# Nanobody edits against holo-[acyl-carrier-protein] synthase

The target is holo-[acyl-carrier-protein] synthase from Nitrososphaerota: MKLLIGIDLQDLKKFRRAVNRSGDRFLKRIFTEREISYCYRFKDPIPHLAARFSAKEAFAKALKPVLEGRVFEWREIEVVSRGGKPVFNFSKRVMDALEKLGISDVELSLSHSGDYAVAVVLVSKC

The starting binder is a nanobody, numbered sequentially along its chain: QVQLQESGGGLVQPGGSLRLSCAASGSTSGIVAMGWYRQVPGKERELVATINSSGYTYFADSARGRFTISRGNAKNTVYLQMNNLKPEDTAVYYCWSGRENDYDNDTWGQGTQVTVSS

Predicted structure:
């Protein structure tokens, strides 16, 4: 078994400016409509959106050593909440790729505080 | 258990206006956001607008600048004011409600038809 790890940090001020500048087009490139509707439930949606983007980036970084240049679209790496816990909900294309690569587990943790959001992804490969 | 009751749909000419309303009843204490999706037959459901309990709003680009969303005095009612309607706005509009930290338990209304035709 091998462990792969990815981490990503997002500056909330920069992320907020990107959302304010580009609006819906920016959001729809990165997030599913479920992710958007979920994040907009919070008093300030920006930390939650940024954390989910950070999760997608952390996932990509964790898999980069084994993907051999393959690229997934951000919307294929959906972050959902199950009983208050963030987890990935991958597209069929991503799931098929993970199976072929021998990936058995993907774990996600995310947080935000002050001016930053962070995500960590841990992947186990057989 | 939450029930959503929609009203205000109908037939309107291009350039016209409609106001949709949605009232939530039942176990509403956990609702933190309400809003509207729409669906054209044969296409995927599209998020149109949301408003949360703090008044923060989201609008899809197709709705921005023409539609507004607001809450009623009791905060369990949401309104979608649709102005300058276009044939592309023809769809079934569904009210939805979302609960905090409970992604899988969103509640949906039965839908109300909006038809924009000359």
């Amino acid at each position: 078994m091998k462990l792969l790890i990815g981490i990503d940090l997002q500056d909330l001020k920069k992320f907020r400016r990107a959302v304010n500048r580009s609006g819906d087009r920016f959001l729809k490139r990165i997030f599913t409509e479920r992710e958007i509707s979920y994040c907009y439930r919070f008093k300030d949606p920006i930390p939650h959106l940024a954390a989910r983007f950070s999760a997608k980036e952390a996932f990509a970084k964790a898999l980069k050593p084994v993907l051999e240049g393959r690229v997934f679209e951000w919307r294929e790496i959906e972050v959902v909440s199950r009983g208050g816990k963030p987890v990935f909900n991958f597209s069929k294309r991503v799931m098929d790729a993970l199976e072929k690569l021998g990936i058995s587990d993907v774990e996600l943790s995310l947080s935000h505080s002050g001016d930053y959001a962070v995500a960590v992804v841990l992947v186990s490969k057989c | 258990q939450v029930q959503l009751q929609e009203s205000g749909g109908g037939l309107v000419q291009p350039g016209g206006s409609l106001r949709l309303s949605c009232a939530a009843s039942g176990s509403t204490s956990g609702i933190v956001a309400m809003g509207w999706y729409r669906q054209v037959p044969g296409k995927e459901r599209e998020l149109v607008a949301t408003i949360n309990s703090s008044g923060y709003t989201y609008f899809a680009d197709s709705a921005r600048g023409r539609f507004t969303i607001s809450r009623g005095n009791a905060k369990n009612t949401v309104y979608l004011q649709m102005n300058n309607l276009k044939p592309e706005d023809t769809a079934v509009y569904y009210c939805w409600s979302g609960r905090e930290n409970d992604y899988d338990n969103d509640t949906w209304g039965q839908g109300t038809q909006v038809t924009v035709s000359s």

All structures and binding outcomes here are computed predictions, not measurements.

## Design 1: G98M

If we swap in G98M, does the binder hold onto the target any differently?

Prediction: Yes, it loses much of its hold. The binder's Gly98, in CDR3, only grazes target Arg41, and with methionine there the complex cannot be modelled reliably. The loop may need glycine's small size or its backbone freedom. The starting sequence remains the parent, the best design so far.

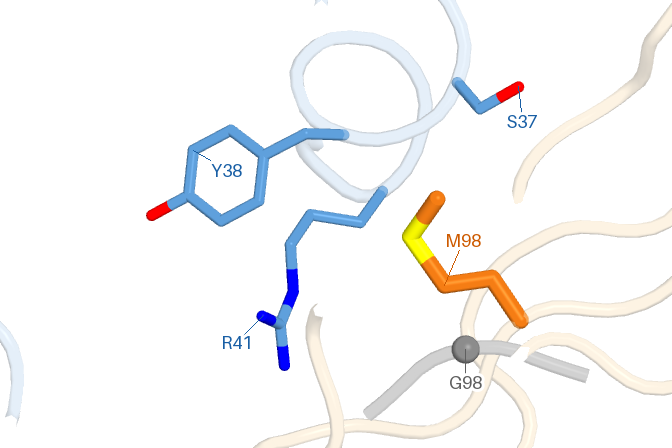
G98M near target Ser37, Tyr38 and Arg41, with the old side chain gray, the new one orange and target residues blue. In every panel, a dashed line is a polar contact in that particular model; only those that persist from model to model count as bonds in the text.

## Design 2: Y103W

Is binding gained or reduced with Y103W?

Prediction: Sharply reduced. In the parent's CDR3, Tyr103 rests against target Arg34, Tyr38, Val80 and Ser81. Tryptophan leaves the binder without a dependable placement, perhaps because its double ring is too bulky for this spot. The edit is dropped.

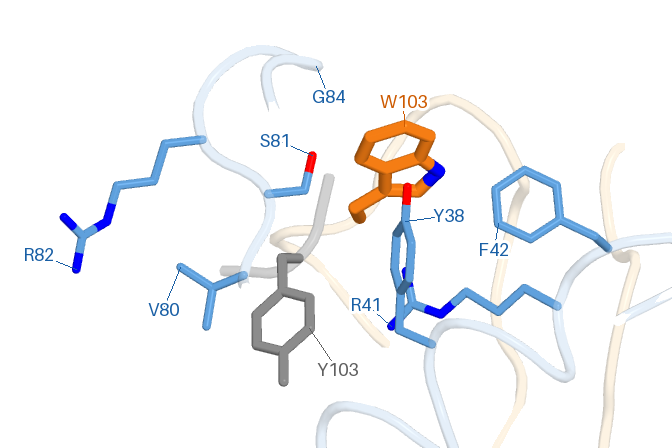
Y103W beside target Tyr38, Arg41, Val80 and Ser81.

## Design 3: N101D

Does N101D weaken the interaction between binder and target?

Prediction: No, it is essentially unaffected. Asn101 in CDR3 hydrogen-bonds to target Tyr38 and touches the target's loop residue Gly84. Aspartate instead makes a backbone-to-backbone hydrogen bond with Gly84, while the backbone of binder Glu100 takes over the bond to Tyr38. The exchange appears even, and the parent stays.

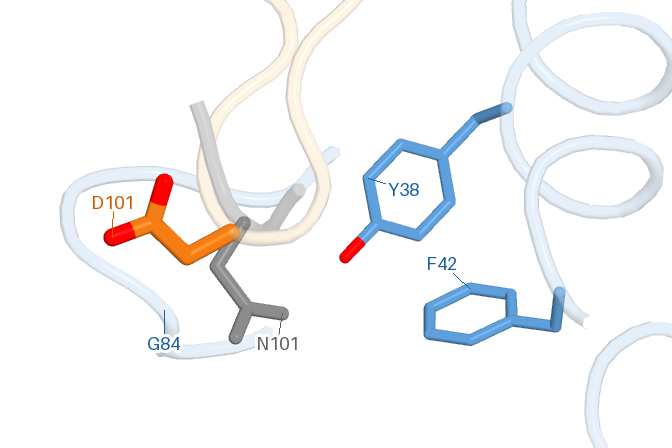
N101D with target Tyr38, Phe42 and Gly84.

## Design 4: N52G+Y56W

Should N52G+Y56W be considered a downgrade from the parent?

Prediction: Yes, a downgrade. Both positions lie in CDR2. The parent's Asn52 hydrogen-bonds to the backbone of target Tyr40 and Phe42 and leans on Arg41, while its Tyr56 lies against target Tyr40 and Pro45. The variant's placement is uncertain. Glycine has no side chain to make those bonds and tryptophan needs more room, so either could be responsible. Neither is kept.

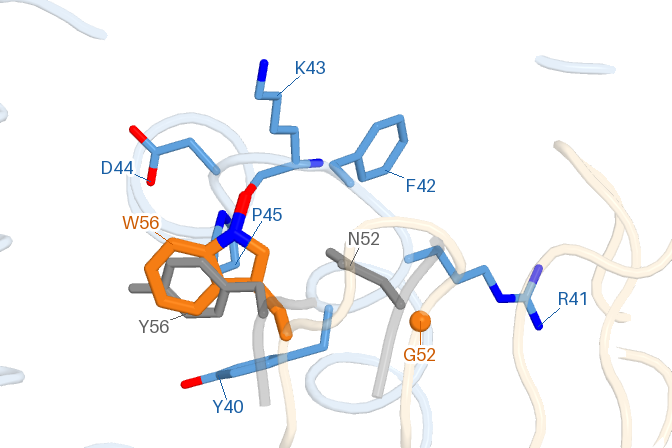
N52G+Y56W along the target stretch from Tyr40 to Pro45.

## Design 5: W96T+Y103D

Could W96T+Y103D boost the binder's affinity for the target?

Prediction: Yes, it likely boosts binding. In CDR3, Trp96 touches target Ser37, whereas threonine makes no lasting contact. Asp103 keeps the tyrosine's contacts with target Arg34, Tyr38, Val80 and Ser81, and hydrogen-bonds to the backbone of Ser81, a strand residue, through both its side chain and its own backbone.

Nearby, binder Asn101 gains a backbone bond with target Gly83 and binder Asp104 a salt bridge with target Arg34, although binder Tyr58 leaves target Leu27. Smaller side chains may let CDR3 settle closer, but neither edit can be credited alone. This design becomes the parent.

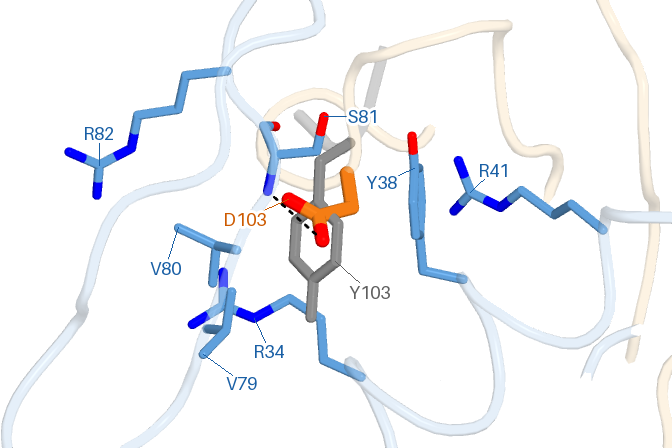
Y103D among target Arg34, Tyr38, Val80, Ser81 and Arg82.

## Design 6: S54N

With S54N swapped in, does the binder's hold change?

Prediction: Yes, it loosens greatly. Ser54 in CDR2 touches target Lys43 in the starting design but has no consistent partner in this parent. Even so, asparagine yields no trustworthy model of the complex. The contacts do not explain the loss, and serine stays.

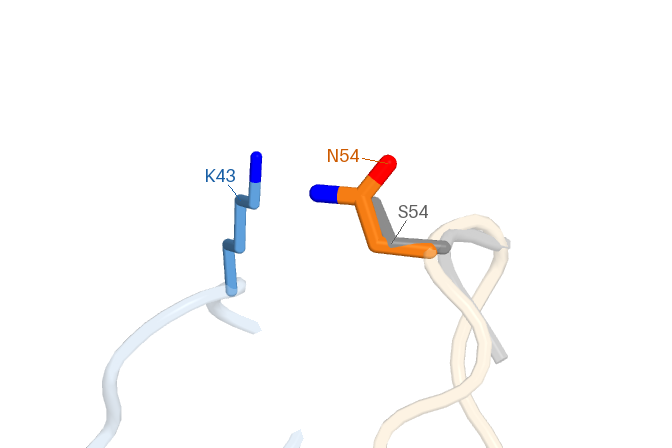
S54N near target Lys43, with the variant overlaid on the parent's pose.

## Design 7: N52E+R99E

Does N52E+R99E increase or reduce binding?

Prediction: It reduces binding severely. The binder's Asn52 hydrogen-bonds to the backbone of target Tyr40, Arg41 and Phe42, and the backbone of its CDR3 residue Arg99 bonds to Arg41. With both glutamates, no clear binding arrangement emerges.

Added negative charge might seem to suit target Arg41 and Lys43, but a charged glutamate cannot donate hydrogen bonds to backbone carbonyls as asparagine can. That is a plausible cause, though R99E may contribute too. Both edits are discarded.

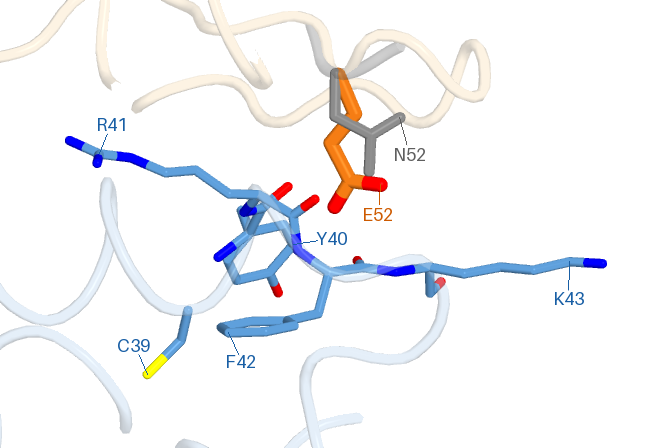
N52E beside target Tyr40, Arg41 and Phe42, with the variant overlaid on the parent's pose.

## Design 8: A33P

Is the interaction any weaker with A33P?

Prediction: Yes, far weaker. Ala33 in CDR1 sets its methyl group against target Arg41, and with proline the binder's position becomes unclear. Proline restricts the backbone and removes its amide hydrogen, which may distort this part of the nanobody. Alanine is retained.

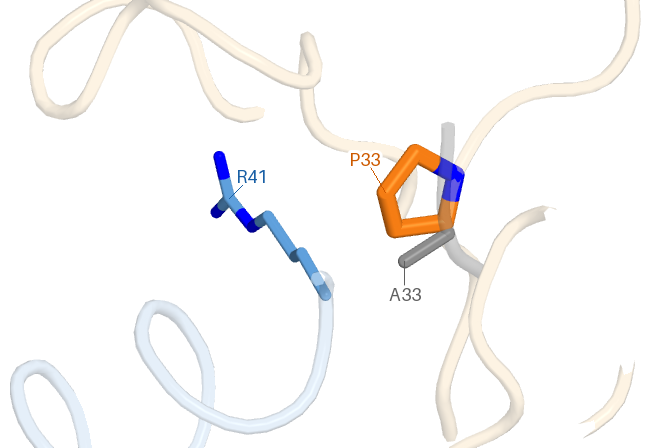
A33P next to target Arg41, with the variant overlaid on the parent's pose.

## Design 9: D102N

Is D102N a step down from the parent?

Prediction: No, essentially a lateral move. Asp102 in CDR3 hydrogen-bonds to target Arg41 through its backbone, and asparagine does the same, which suggests the charge is dispensable. Binder Tyr58 regains target Leu27 and binder Asp103 forms a salt bridge with target Arg82, without a net benefit. The parent is unchanged.

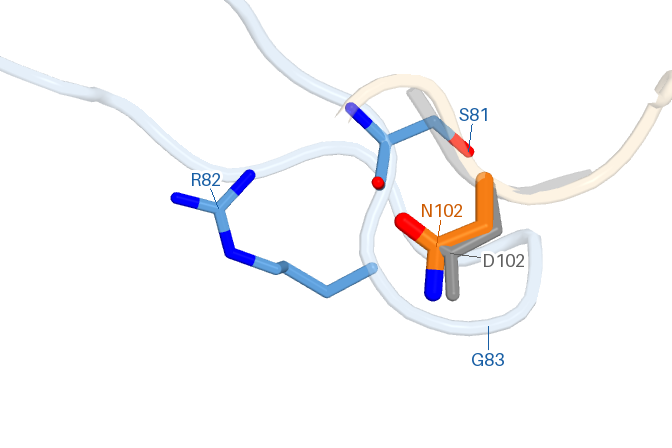
D102N with target Ser81, Arg82 and Gly83.

## Design 10: D103P

Might D103P raise the binder's affinity?

Prediction: Yes, it likely does, and the binder shifts on the target. Asp103's contacts with target Arg34, Val80 and Ser81 disappear, hydrogen bonds included. Pro103 still lies against target Tyr38, and its backbone now hydrogen-bonds to Arg41.

In the new position, binder Val32 reaches target Lys43, and binder Thr50 and Asn52 meet target Tyr40. Asn52 stops leaning on target Arg41, and the framework's Leu47 leaves target Ile36 and Ser37. The compact, rigid proline may shape CDR3 for a better overall fit around this helix. D103P joins W96T in the new parent.

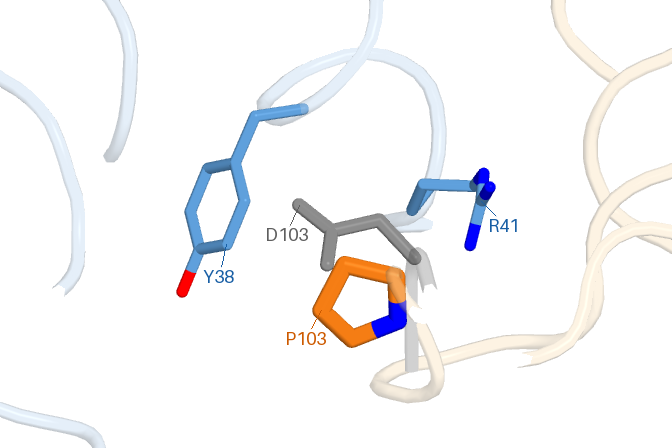
D103P by target Tyr38 and Arg41, with the old binder overlaid on the new pose.

## Design 11: G98E

Does swapping in G98E alter the binder's grip?

Prediction: Yes, most of the grip is lost. Binder Gly98 still just brushes target Arg41. Glutamate could in principle pair with that arginine, yet no convincing complex results. As with methionine, lack of room or altered loop shape is a likely cause. The edit is set aside.

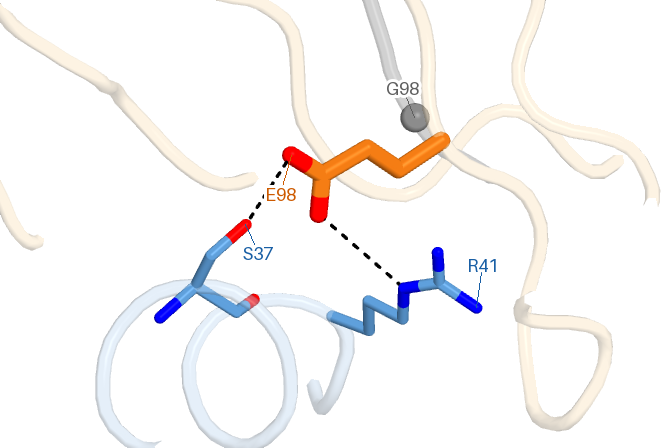
G98E near target Ser37 and Arg41.

## Design 12: G98A

Does binding rise or fall with G98A?

Prediction: It falls steeply. Alanine adds only a methyl group where binder Gly98 skims target Arg41, but the placement again becomes unreliable. Long, charged and small replacements all fare alike, suggesting that CDR3 needs a backbone shape or close approach that only glycine allows. Gly98 stays.

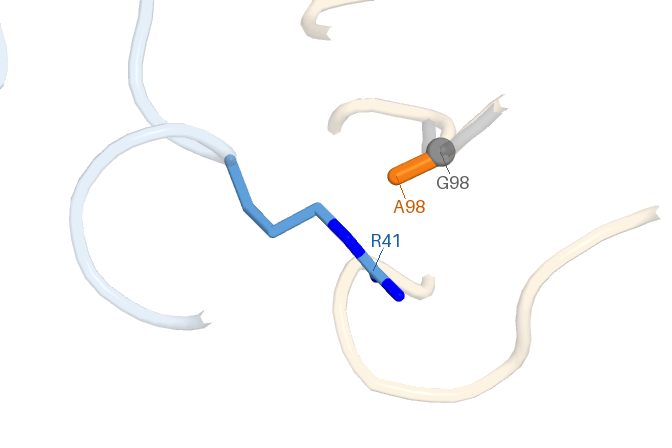
G98A beside target Arg41, with the variant overlaid on the parent's pose.

## Design 13: T57S+D102Y

Does T57S+D102Y weaken the interaction?

Prediction: Yes, it does. In CDR2, Ser57 preserves Thr57's backbone hydrogen bond to target Tyr40. In CDR3, Tyr102 loses Asp102's backbone bond to target Arg41 and finds no steady replacement. Binder Asn52 also loses touch with target Pro45.

The contacts point toward D102Y, whose ring may displace a loop that tolerates the smaller asparagine, but the pair leaves this unproven. Neither edit goes forward.

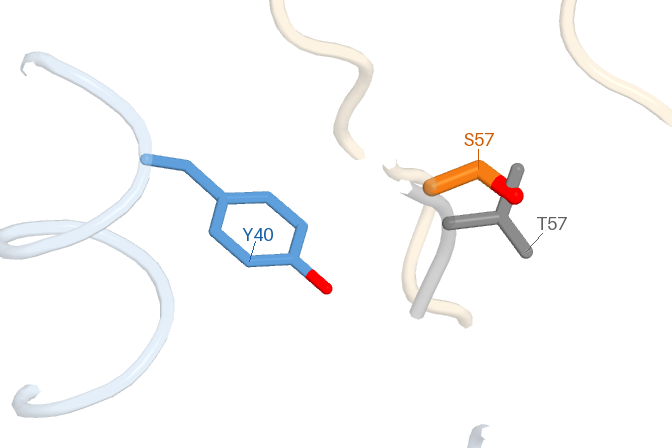
T57S next to target Tyr40.

## Design 14: P103F

Would P103F count as a downgrade from the parent?

Prediction: Yes, it would. Binder Pro103 touches target Tyr38 and makes a backbone bond to Arg41. Phenylalanine spreads across target Tyr38, Arg41 and Phe42, and binder Tyr56 gains a hydrogen bond to target Arg16, but the backbone bond from position 103 is gone. Loop shape seems to matter more here than a broad aromatic surface, consistent with the tryptophan result. Proline is kept.

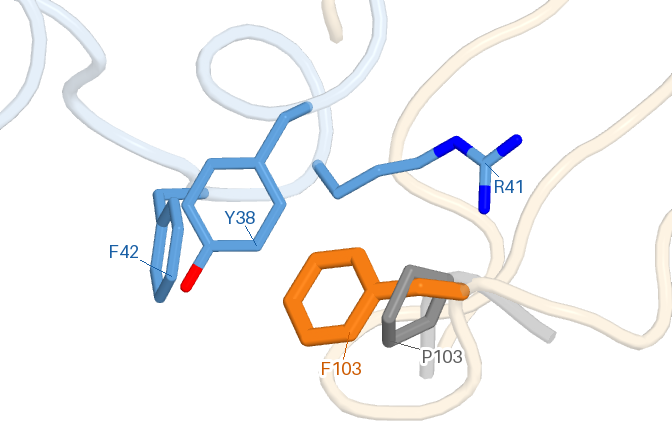
P103F against target Tyr38, Arg41 and Phe42.

## Design 15: Y56R

Could Y56R strengthen binding?

Prediction: No, it likely reduces binding greatly. Tyr56 in CDR2 now nestles among target Val19, Tyr40, Pro45 and Ile46, a largely nonpolar patch formed by helices. Arginine gives no well-defined complex, probably because a flexible, charged side chain is a poor substitute for the ring there. The parent stands.

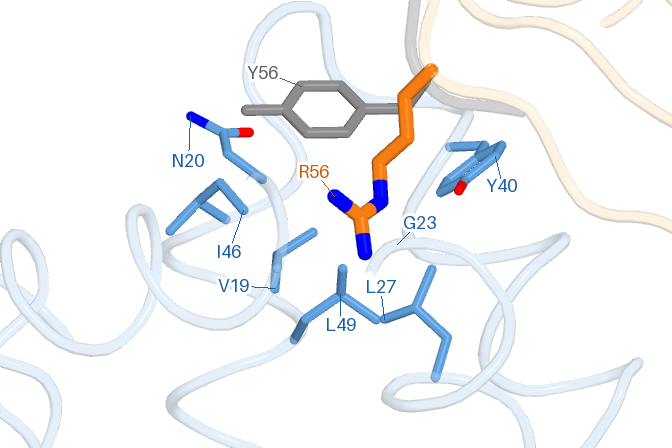
Y56R near target Val19, Tyr40 and Ile46, with the variant overlaid on the parent's pose.

## Design 16: R99S

If we swap in R99S, does the binder hold on any differently?

Prediction: Yes, it holds on better. Arginine and serine at this CDR3 position both make only glancing contact with target Arg41. The gains come next door, where binder Glu100 forms a backbone-to-backbone bond with Arg41, settles against target Phe42, and trades packing on target Lys43 for a hydrogen bond to its backbone. Binder Asn52 loses contact with target Pro45.

Removing a long, positive side chain near the target's Arg41 and Lys43 may let the loop draw closer. R99S is carried into the new parent.

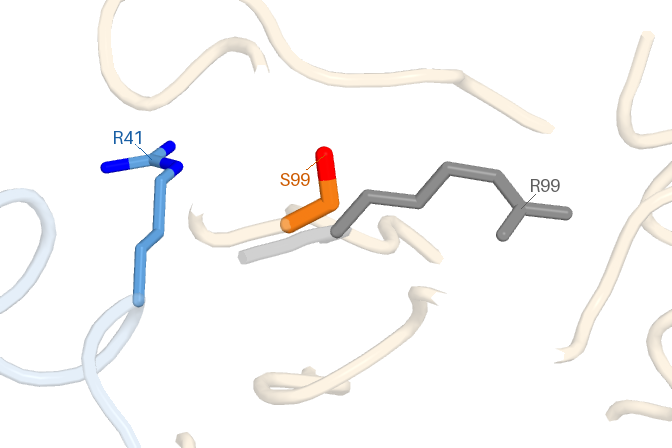
R99S beside target Arg41.

## Design 17: Y56R

Is binding gained or reduced with Y56R in the parent carrying Ser99?

Prediction: Heavily reduced. Binder Tyr56 occupies the same patch of target Val19, Tyr40, Pro45 and Ile46, and arginine again leaves the placement unresolved. The repeat supports a need for a ring on this nonpolar surface, whichever residue sits at binder position 99. Tyrosine stays.

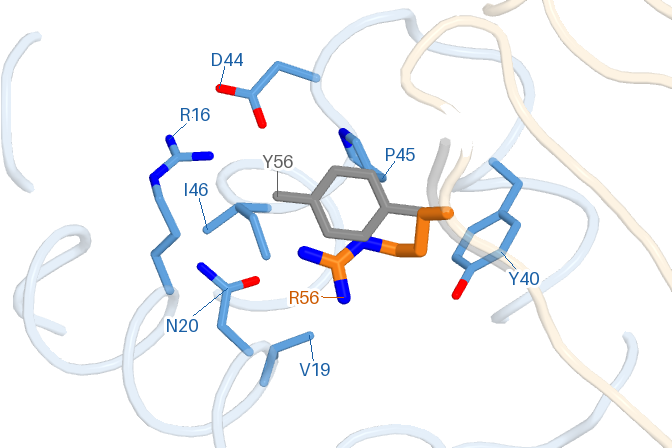
Y56R near target Arg16, Val19, Tyr40, Pro45 and Ile46, with the variant overlaid on the parent's pose.

## What this target wants from a binder

The best design overall is Design 16, which carries W96T+R99S+Y103P relative to the start. Its interface is modelled with confidence, and it is predicted to bind far better than the starting nanobody.

Its sequence is: QVQLQESGGGLVQPGGSLRLSCAASGSTSGIVAMGWYRQVPGKERELVATINSSGYTYFADSARGRFTISRGNAKNTVYLQMNNLKPEDTAVYYCTSGSENDPDNDTWGQGTQVTVSS

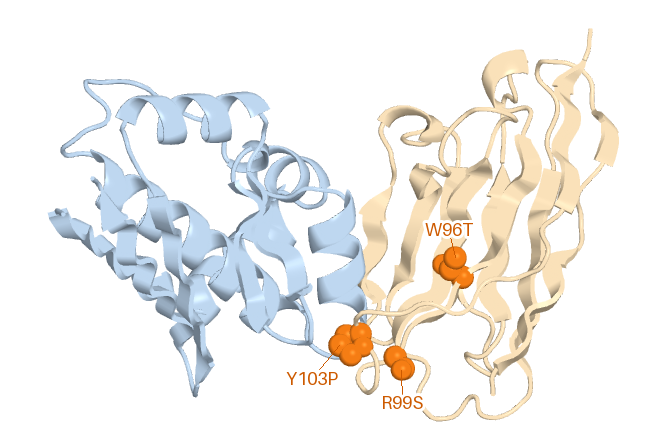
The final complex, with the target pale blue, the binder pale orange and the side chains that differ from the start as orange spheres.

The predictions favor a binder that wraps around target Tyr38 to Lys43, where a helix runs into a loop. Target Arg41 is central, receiving packing from binder Val32 and Ala33, backbone hydrogen bonds from Glu100 and Pro103, and a salt bridge from Asp106.

In CDR2, they favor aromatic rings for packing and small polar side chains for reaching the target's backbone. Binder Tyr56 covers the nonpolar patch around target Tyr40, while binder Asn52 and Ser54 bond to the backbone of target Phe42 and Lys43. Binder Tyr58 lies along target Leu27, Lys28, Glu33, Ile36 and Tyr40, and the framework's Asp61 pairs with target Lys28, though neither position is tested by an edit.

In CDR3, the predictions favor compact residues: glycine at 98, serine at 99 and proline at 103, with Thr96 supported only as part of a pair. Positions 101 and 102 accept either asparagine or aspartate in the parents tested.

They disfavor any tested replacement of binder Gly98, large rings at 103, arginine at 56, proline at 33 and asparagine at 54. Replacing Asn52 or putting tyrosine at 102 also looks risky, though that evidence comes only from paired edits.